Biochemist: What is the target, and where does the binder sit on it?

Structural biologist: It is an archaeal transcriptional regulator of the ArsR family, possibly just one domain of it. The site is a largely nonpolar helical surface, bordered by a strand and loops. All structures and binding effects here are computed predictions, and none is measured.

Biochemist: The target sequence is MTRVKVITDIGELVSVFRSLDTELKAQVFRELVDNWRTEREIQEKYGKEGVRVLKFFEKLKLVETRWQTSKDGKTEKGYHSYYSAYNINCGAPMNEIIDVIYVAGMSDSEFKKWEDKIIDLVGTSGMFAGDVAEKLNVSSTFLKSIVRRSLKLDYKGHRIEVISV

The starting design, an 83-residue minibinder, is SEYEIVKKALNDISKELSKATDKNAEEKADKIMDKIEKLVKKYKFTSSHLTILLFIFFFLYKLIRNNKKLAKRLRKVMKEVFQ

The predicted pose of the binder on its target:
Amino acid sequence: MTRVKVITDIGELVSVFRSLDTELKAQVFRELVDNWRTEREIQEKYGKEGVRVLKFFEKLKLVETRWQTSKDGKTEKGYHSYYSAYNINCGAPMNEIIDVIYVAGMSDSEFKKWEDKIIDLVGTSGMFAGDVAEKLNVSSTFLKSIVRRSLKLDYKGHRIEVISV
Amino acid sequence: SEYEIVKKALNDISKELSKATDKNAEEKADKIMDKIEKLVKKYKFTSSHLTILLFIFFFLYKLIRNNKKLAKRLRKVMKEVFQ
């Protein structure tokens, strides 16, 4: 099945950078491009960290899943890359690319500080993104990049909300 | 061709960047930025070249993000490439 991910929102580049930013992530992704792999198969080859990468890809919707029967007759989940290709066509002002690179590449500890500030601001009811950017004194691109890197925050229209479990 | 000359130079830079360690990070980053600046002054980049440069800049920033002087230089180099 041929599926192409077209990236037109500059903030989506954050997910692209983060999905391949370590050797382990690249190795696990390559396992899934041409073949269905189970969580067990990934754990056997790459350990618990490889399984964490697999779950990370699932949360980002970079993989599709199917139920399969193992040789032991047990039901297990198989994973395969969802997209066969990516088309990067952002058309965004070039001055905003710097913010994307900085947010995608900042340390996990620095990122967590920004993420926690936003979570505290938006609370349970969420907040308009413009208000969040103003209160934190950051550009809209910087803020969008943080939200795109986060697994806890998302846009709902023009509001930033904490993702419901 | 000019396209292929730049493409090869960027691929060589990517390979050089992948070999950088914490011990030689600053020296490698300066040399890589020198090479990028020379390329920007000599050649016109296609969209393909700019895509490669996006990834080079991302990994370069990760390498030197704790060095304020080098991060400031990197910002200047990115502005030269993308202006």

The first candidate carries R75E/F82W. What happens?

Structural biologist: Both positions are in binder helix 4, where R75 lies against target I98, and F82 against M94 and I97. The pair is predicted to bind more tightly and becomes the reference. Those contacts persist, and E75 adds a hydrogen bond to target Y102. That bond or the larger ring could help, but this candidate cannot separate them.

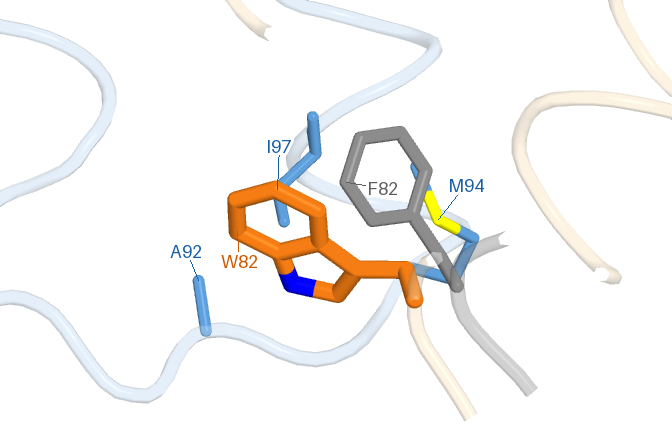
F82W near target A92, M94 and I97, with the old side chain gray, the new one orange and target residues blue. Each close-up shows one of several predicted models, with close polar atoms joined by dashes; the discussion ignores those that don't recur across predictions.

Biochemist: What about K79W, in the same helix?

Structural biologist: K79 rests on target I98. Predicted affinity rises, so the reference now includes W79. The tryptophan covers M94 as well as I98, and this greasy patch probably prefers a nonpolar partner to a charged one.

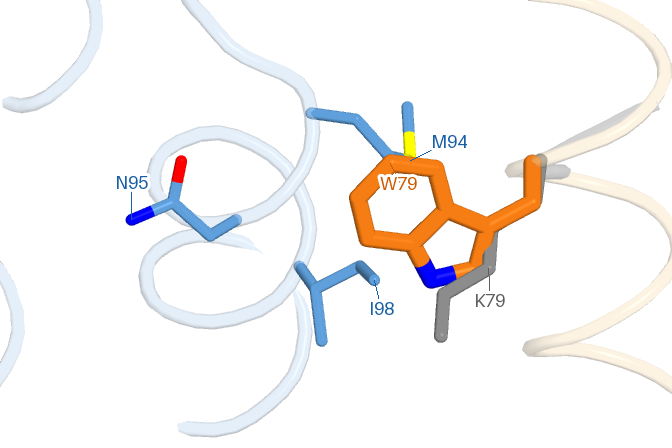
K79W beside target M94, N95 and I98.

Biochemist: And R65Y?

Structural biologist: R65, in a binder loop, hydrogen-bonds to the backbone of target G105 and touches M106 and S107. The candidate ranks far worse. Tyrosine keeps only S107, while binder T51 leaves target I88 and binder K62 leaves G105. A rigid ring seems a poor substitute for arginine's flexible reach and charged tip.

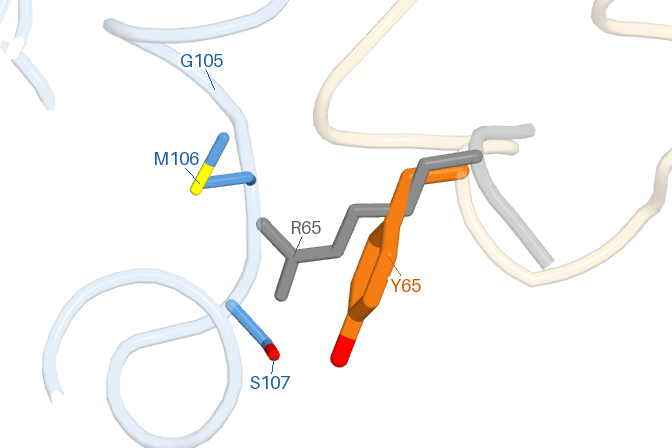
R65Y with target G105, M106 and S107.

Biochemist: What does the reversion W82F do?

Structural biologist: W82 sits against target M94 and I97. Going back underperforms in silico, so W82 stays. Phenylalanine now touches M94 alone, and binder L54 loses target C90. This isolates a benefit from tryptophan in the current reference, probably because it fills more space.

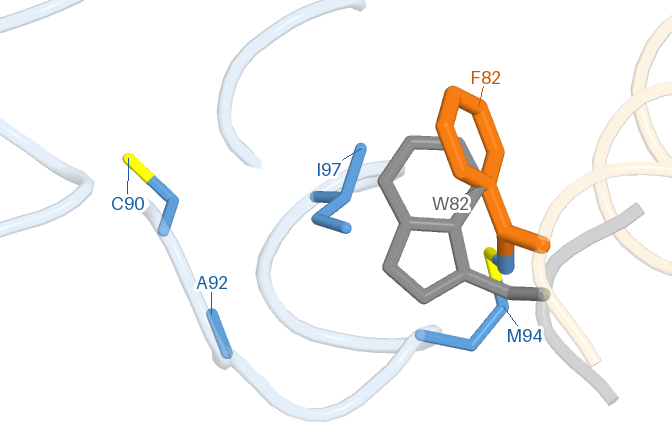
W82F among target C90, A92, M94 and I97.

Biochemist: How does F55Y fare?

Structural biologist: In the reference, F55 of binder helix 3 nestles against target V16, F17 and I88. The edit is predicted to bind much more weakly. Tyrosine retains only F17, which suggests that its hydroxyl is hard to accommodate among these nonpolar side chains.

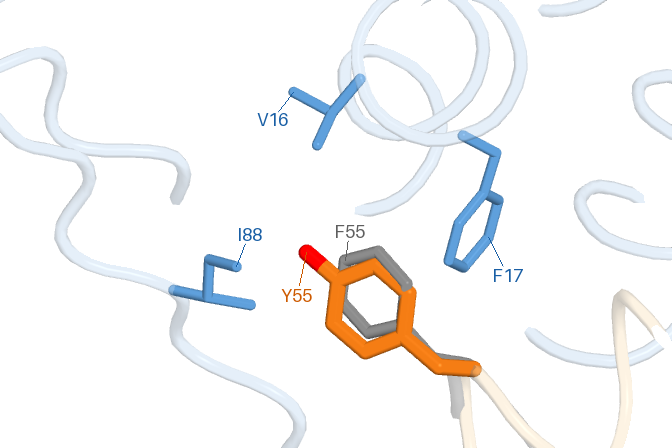
F55Y against target V16, F17 and I88.

Biochemist: And Y61N, further along that helix?

Structural biologist: Y61 spans target I101, Y102 and G105. Predicted affinity falls sharply. Asparagine reaches just I101; binder L54 also loses C90, and R65 loses M106 and S107. The broad ring may both cover this surface and steady neighboring contacts.

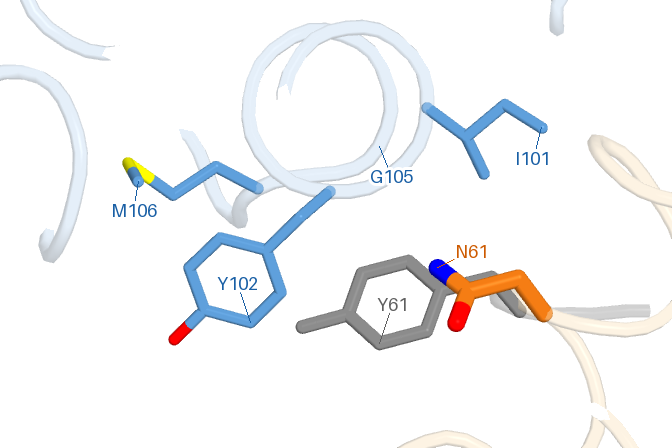
Y61N near target I101, Y102, G105 and M106.

Biochemist: What happens with W79I?

Structural biologist: W79 covers target M94 and I98. The candidate ranks about the same, and the reference keeps tryptophan. Isoleucine holds I98 but not M94, while binder K62 loses G105 and R65 loses M106. Nonpolar character at 79 appears to matter more than ring size.

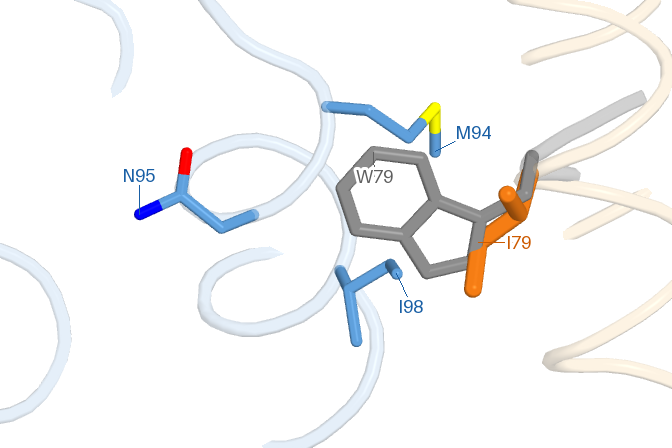
W79I alongside target M94, N95 and I98.

Biochemist: And its neighbor, M78I?

Structural biologist: In the reference, M78 leans on target M94. The edit is much less likely to bind, by the model. Isoleucine touches I98 instead, and the K62 contact with G105 and the R65 contact with M106 disappear. W79I tolerates those same losses, so the likelier cause is a branched side chain fitting poorly where flexible methionine fits.

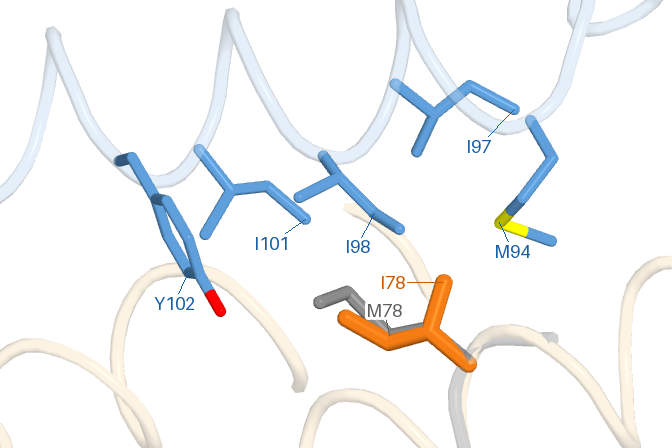
M78I amid target M94, I97, I98, I101 and Y102.

Biochemist: What does R65D give?

Structural biologist: It replaces the arginine that bonds to target G105 and lies along M106 and S107. The candidate ranks far worse. Aspartate makes no lasting target contact, binder L54 loses C90, and binder K62 loses its hydrogen bond to the backbone of target D21. A short acid probably lacks the reach, and it cannot donate a hydrogen bond to a backbone carbonyl.

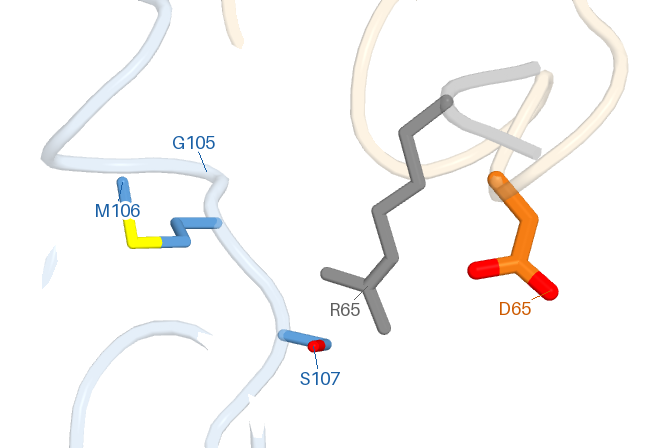
R65D by target G105, M106 and S107.

Biochemist: How about L50V?

Structural biologist: L50, in helix 3, only grazes target C90. Valine is predicted to bind more weakly and has no consistent target contact. So marginal a loss hardly explains the result; valine's lower preference for helices may contribute.

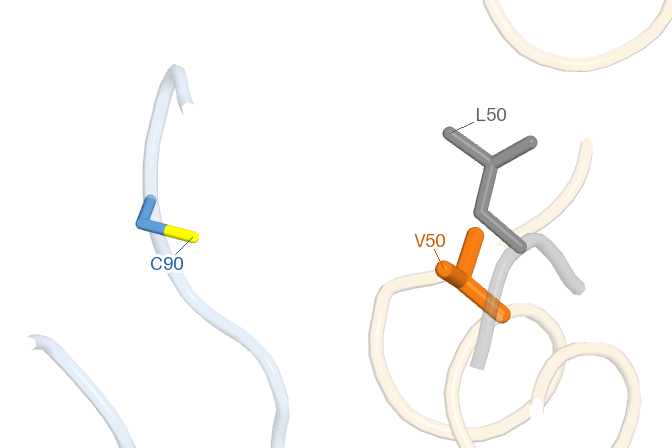
L50V near target C90.

Biochemist: And Y61M?

Structural biologist: This removes the ring lying across target I101, Y102 and G105. It underperforms badly in silico. Methionine keeps only I101, and binder R65 leaves S107 to touch Y102 and bond to its backbone, without rescuing the candidate. Since polar and nonpolar replacements both suffer, tyrosine's size and flat shape probably matter.

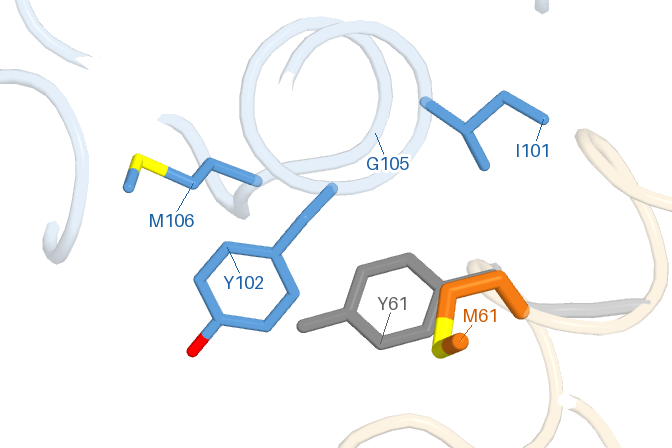
Y61M with target I101, Y102, G105 and M106.

Biochemist: What about K62F?

Structural biologist: K62, in helix 3, hydrogen-bonds to the backbone of target D21 and touches G105. The candidate ranks far worse. The model cannot place it reliably, so there are no new contacts to interpret. Plausibly, a nonpolar ring cannot replace a positive amine beside an acidic residue.

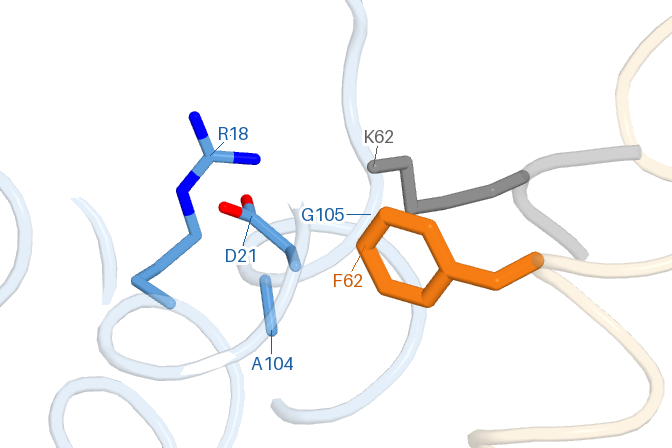
K62F near target R18, D21, A104 and G105.

Biochemist: How does R65N compare?

Structural biologist: The arginine again starts with its bond to target G105 and its contacts with M106 and S107. Predicted affinity falls steeply. Asparagine preserves the G105 bond but loses the others, and binder K62 no longer bonds to the D21 backbone. Hydrogen bonding to G105 thus seems insufficient without arginine's length or charge.

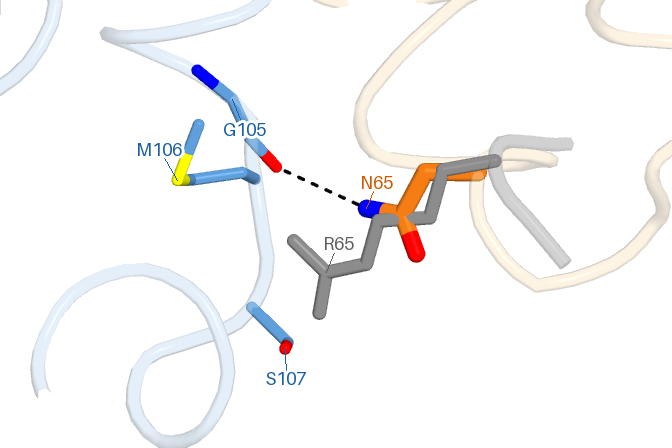
R65N beside target G105, M106 and S107.

Biochemist: And K62Q?

Structural biologist: The lysine being replaced links the backbone of target D21 with G105. Glutamine is far less likely to bind, by the model, and its binding geometry is uncertain. It can donate hydrogen bonds but is neutral, so together with K62F it points to a need for positive charge near D21.

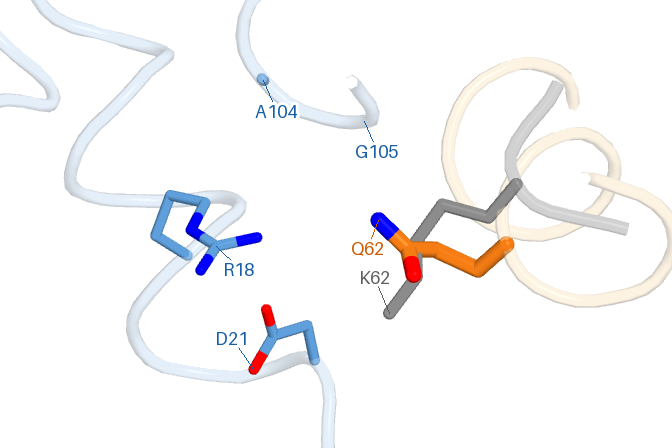
K62Q close to target R18, D21, A104 and G105.

Biochemist: What comes of R65L?

Structural biologist: Leucine takes over from the arginine running along target G105, M106 and S107. The candidate is predicted to bind far more weakly, and no trustworthy arrangement emerges. Leucine is shorter and has no polar tip, which presumably leaves it little to offer the target backbone.

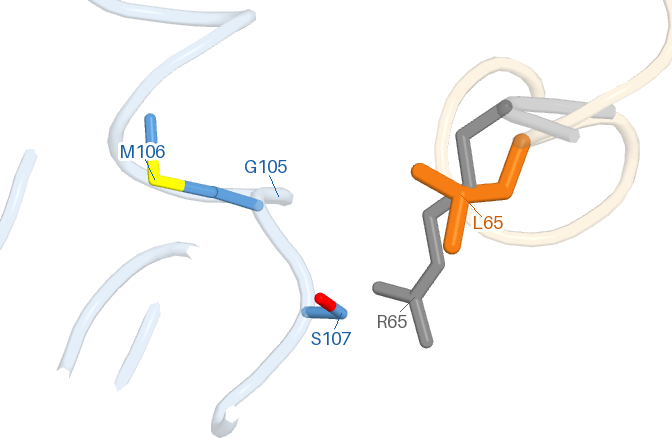
R65L near target G105, M106 and S107.

Biochemist: And R65M?

Structural biologist: It gives up the same arginine, bonded to target G105 and touching M106 and S107. It ranks far worse, again without a dependable placement. Methionine is long and flexible, so reach alone appears inadequate. The results at 65 suggest that length, charge and hydrogen bonding work together.

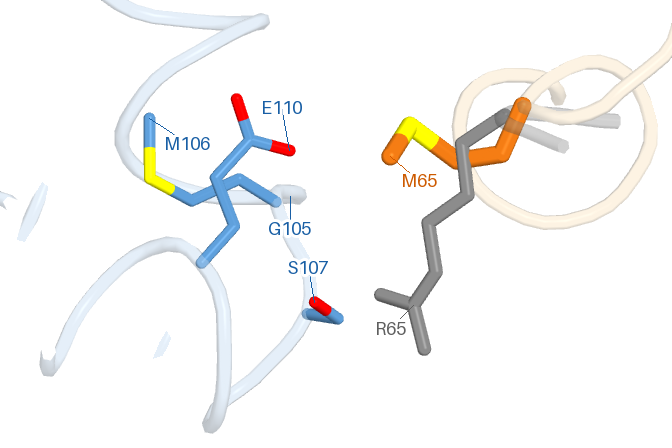
R65M laid onto the earlier design's pose, with target G105, M106, S107 and E110.

Biochemist: What does S47N do?

Structural biologist: S47, in helix 3, just brushes target C90. The candidate outperforms the reference in silico and replaces it. Asparagine lies against C90 and hydrogen-bonds to the backbones of I88 and C90. Its longer amide side chain probably reaches backbone groups that serine cannot.

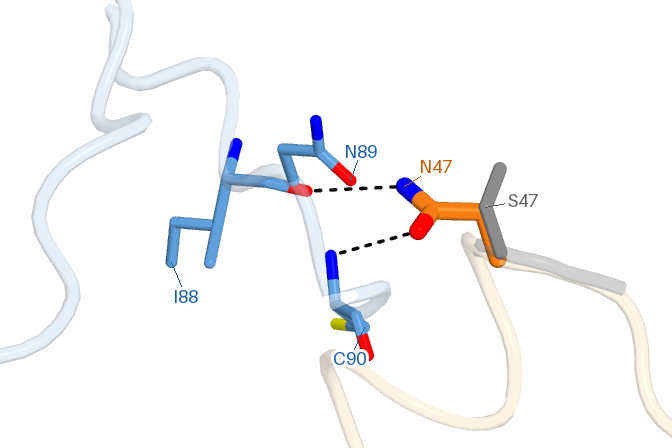
S47N next to target I88, N89 and C90.

Biochemist: Which design is best overall?

Structural biologist: That one, carrying S47N/R75E/K79W/F82W. It ranks far better than the start, and its interface is predicted with confidence. Its sequence is SEYEIVKKALNDISKELSKATDKNAEEKADKIMDKIEKLVKKYKFTNSHLTILLFIFFFLYKLIRNNKKLAKRLEKVMWEVWQ

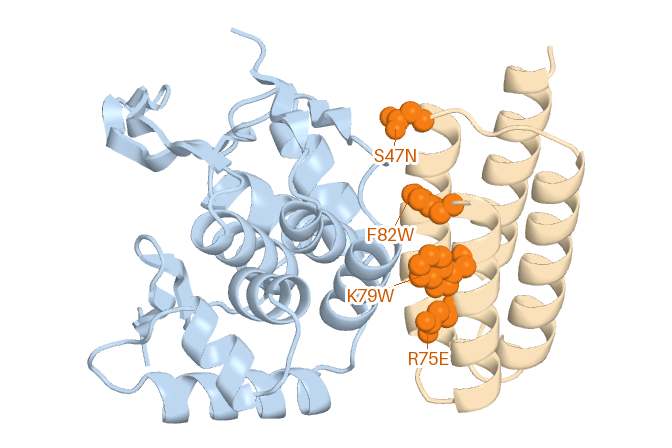
The whole final complex, with the target pale blue, the binder pale orange and side chains that differ from the start as orange spheres.

Biochemist: So what does this target want from a binder?

Structural biologist: The predictions favor nonpolar packing from two helices, framed by specific polar contacts. On binder helix 3, that means phenylalanine at 55 for target V16 and F17, tyrosine at 61 across I101, Y102 and G105, and leucine at 50 beside C90. Binder L54, F58 and F59 also make contact, but are untested.

On helix 4, they favor methionine at 78, tryptophan or isoleucine at 79, and tryptophan at 82, covering target M94, I97 and I98. In the final model, W82 also bonds to the C90 backbone. E75 bonds to target Y102, though its own contribution is never isolated.

The favored polar residues are asparagine at 47 for the I88 and C90 backbones, lysine at 62 for a backbone bond and salt bridge with D21, and arginine at 65 for the G105 backbone. The predictions argue against removing either positive charge, adding a hydroxyl at 55, shrinking the side chain at 61 or 82, or placing beta-branched residues at 50 or 78.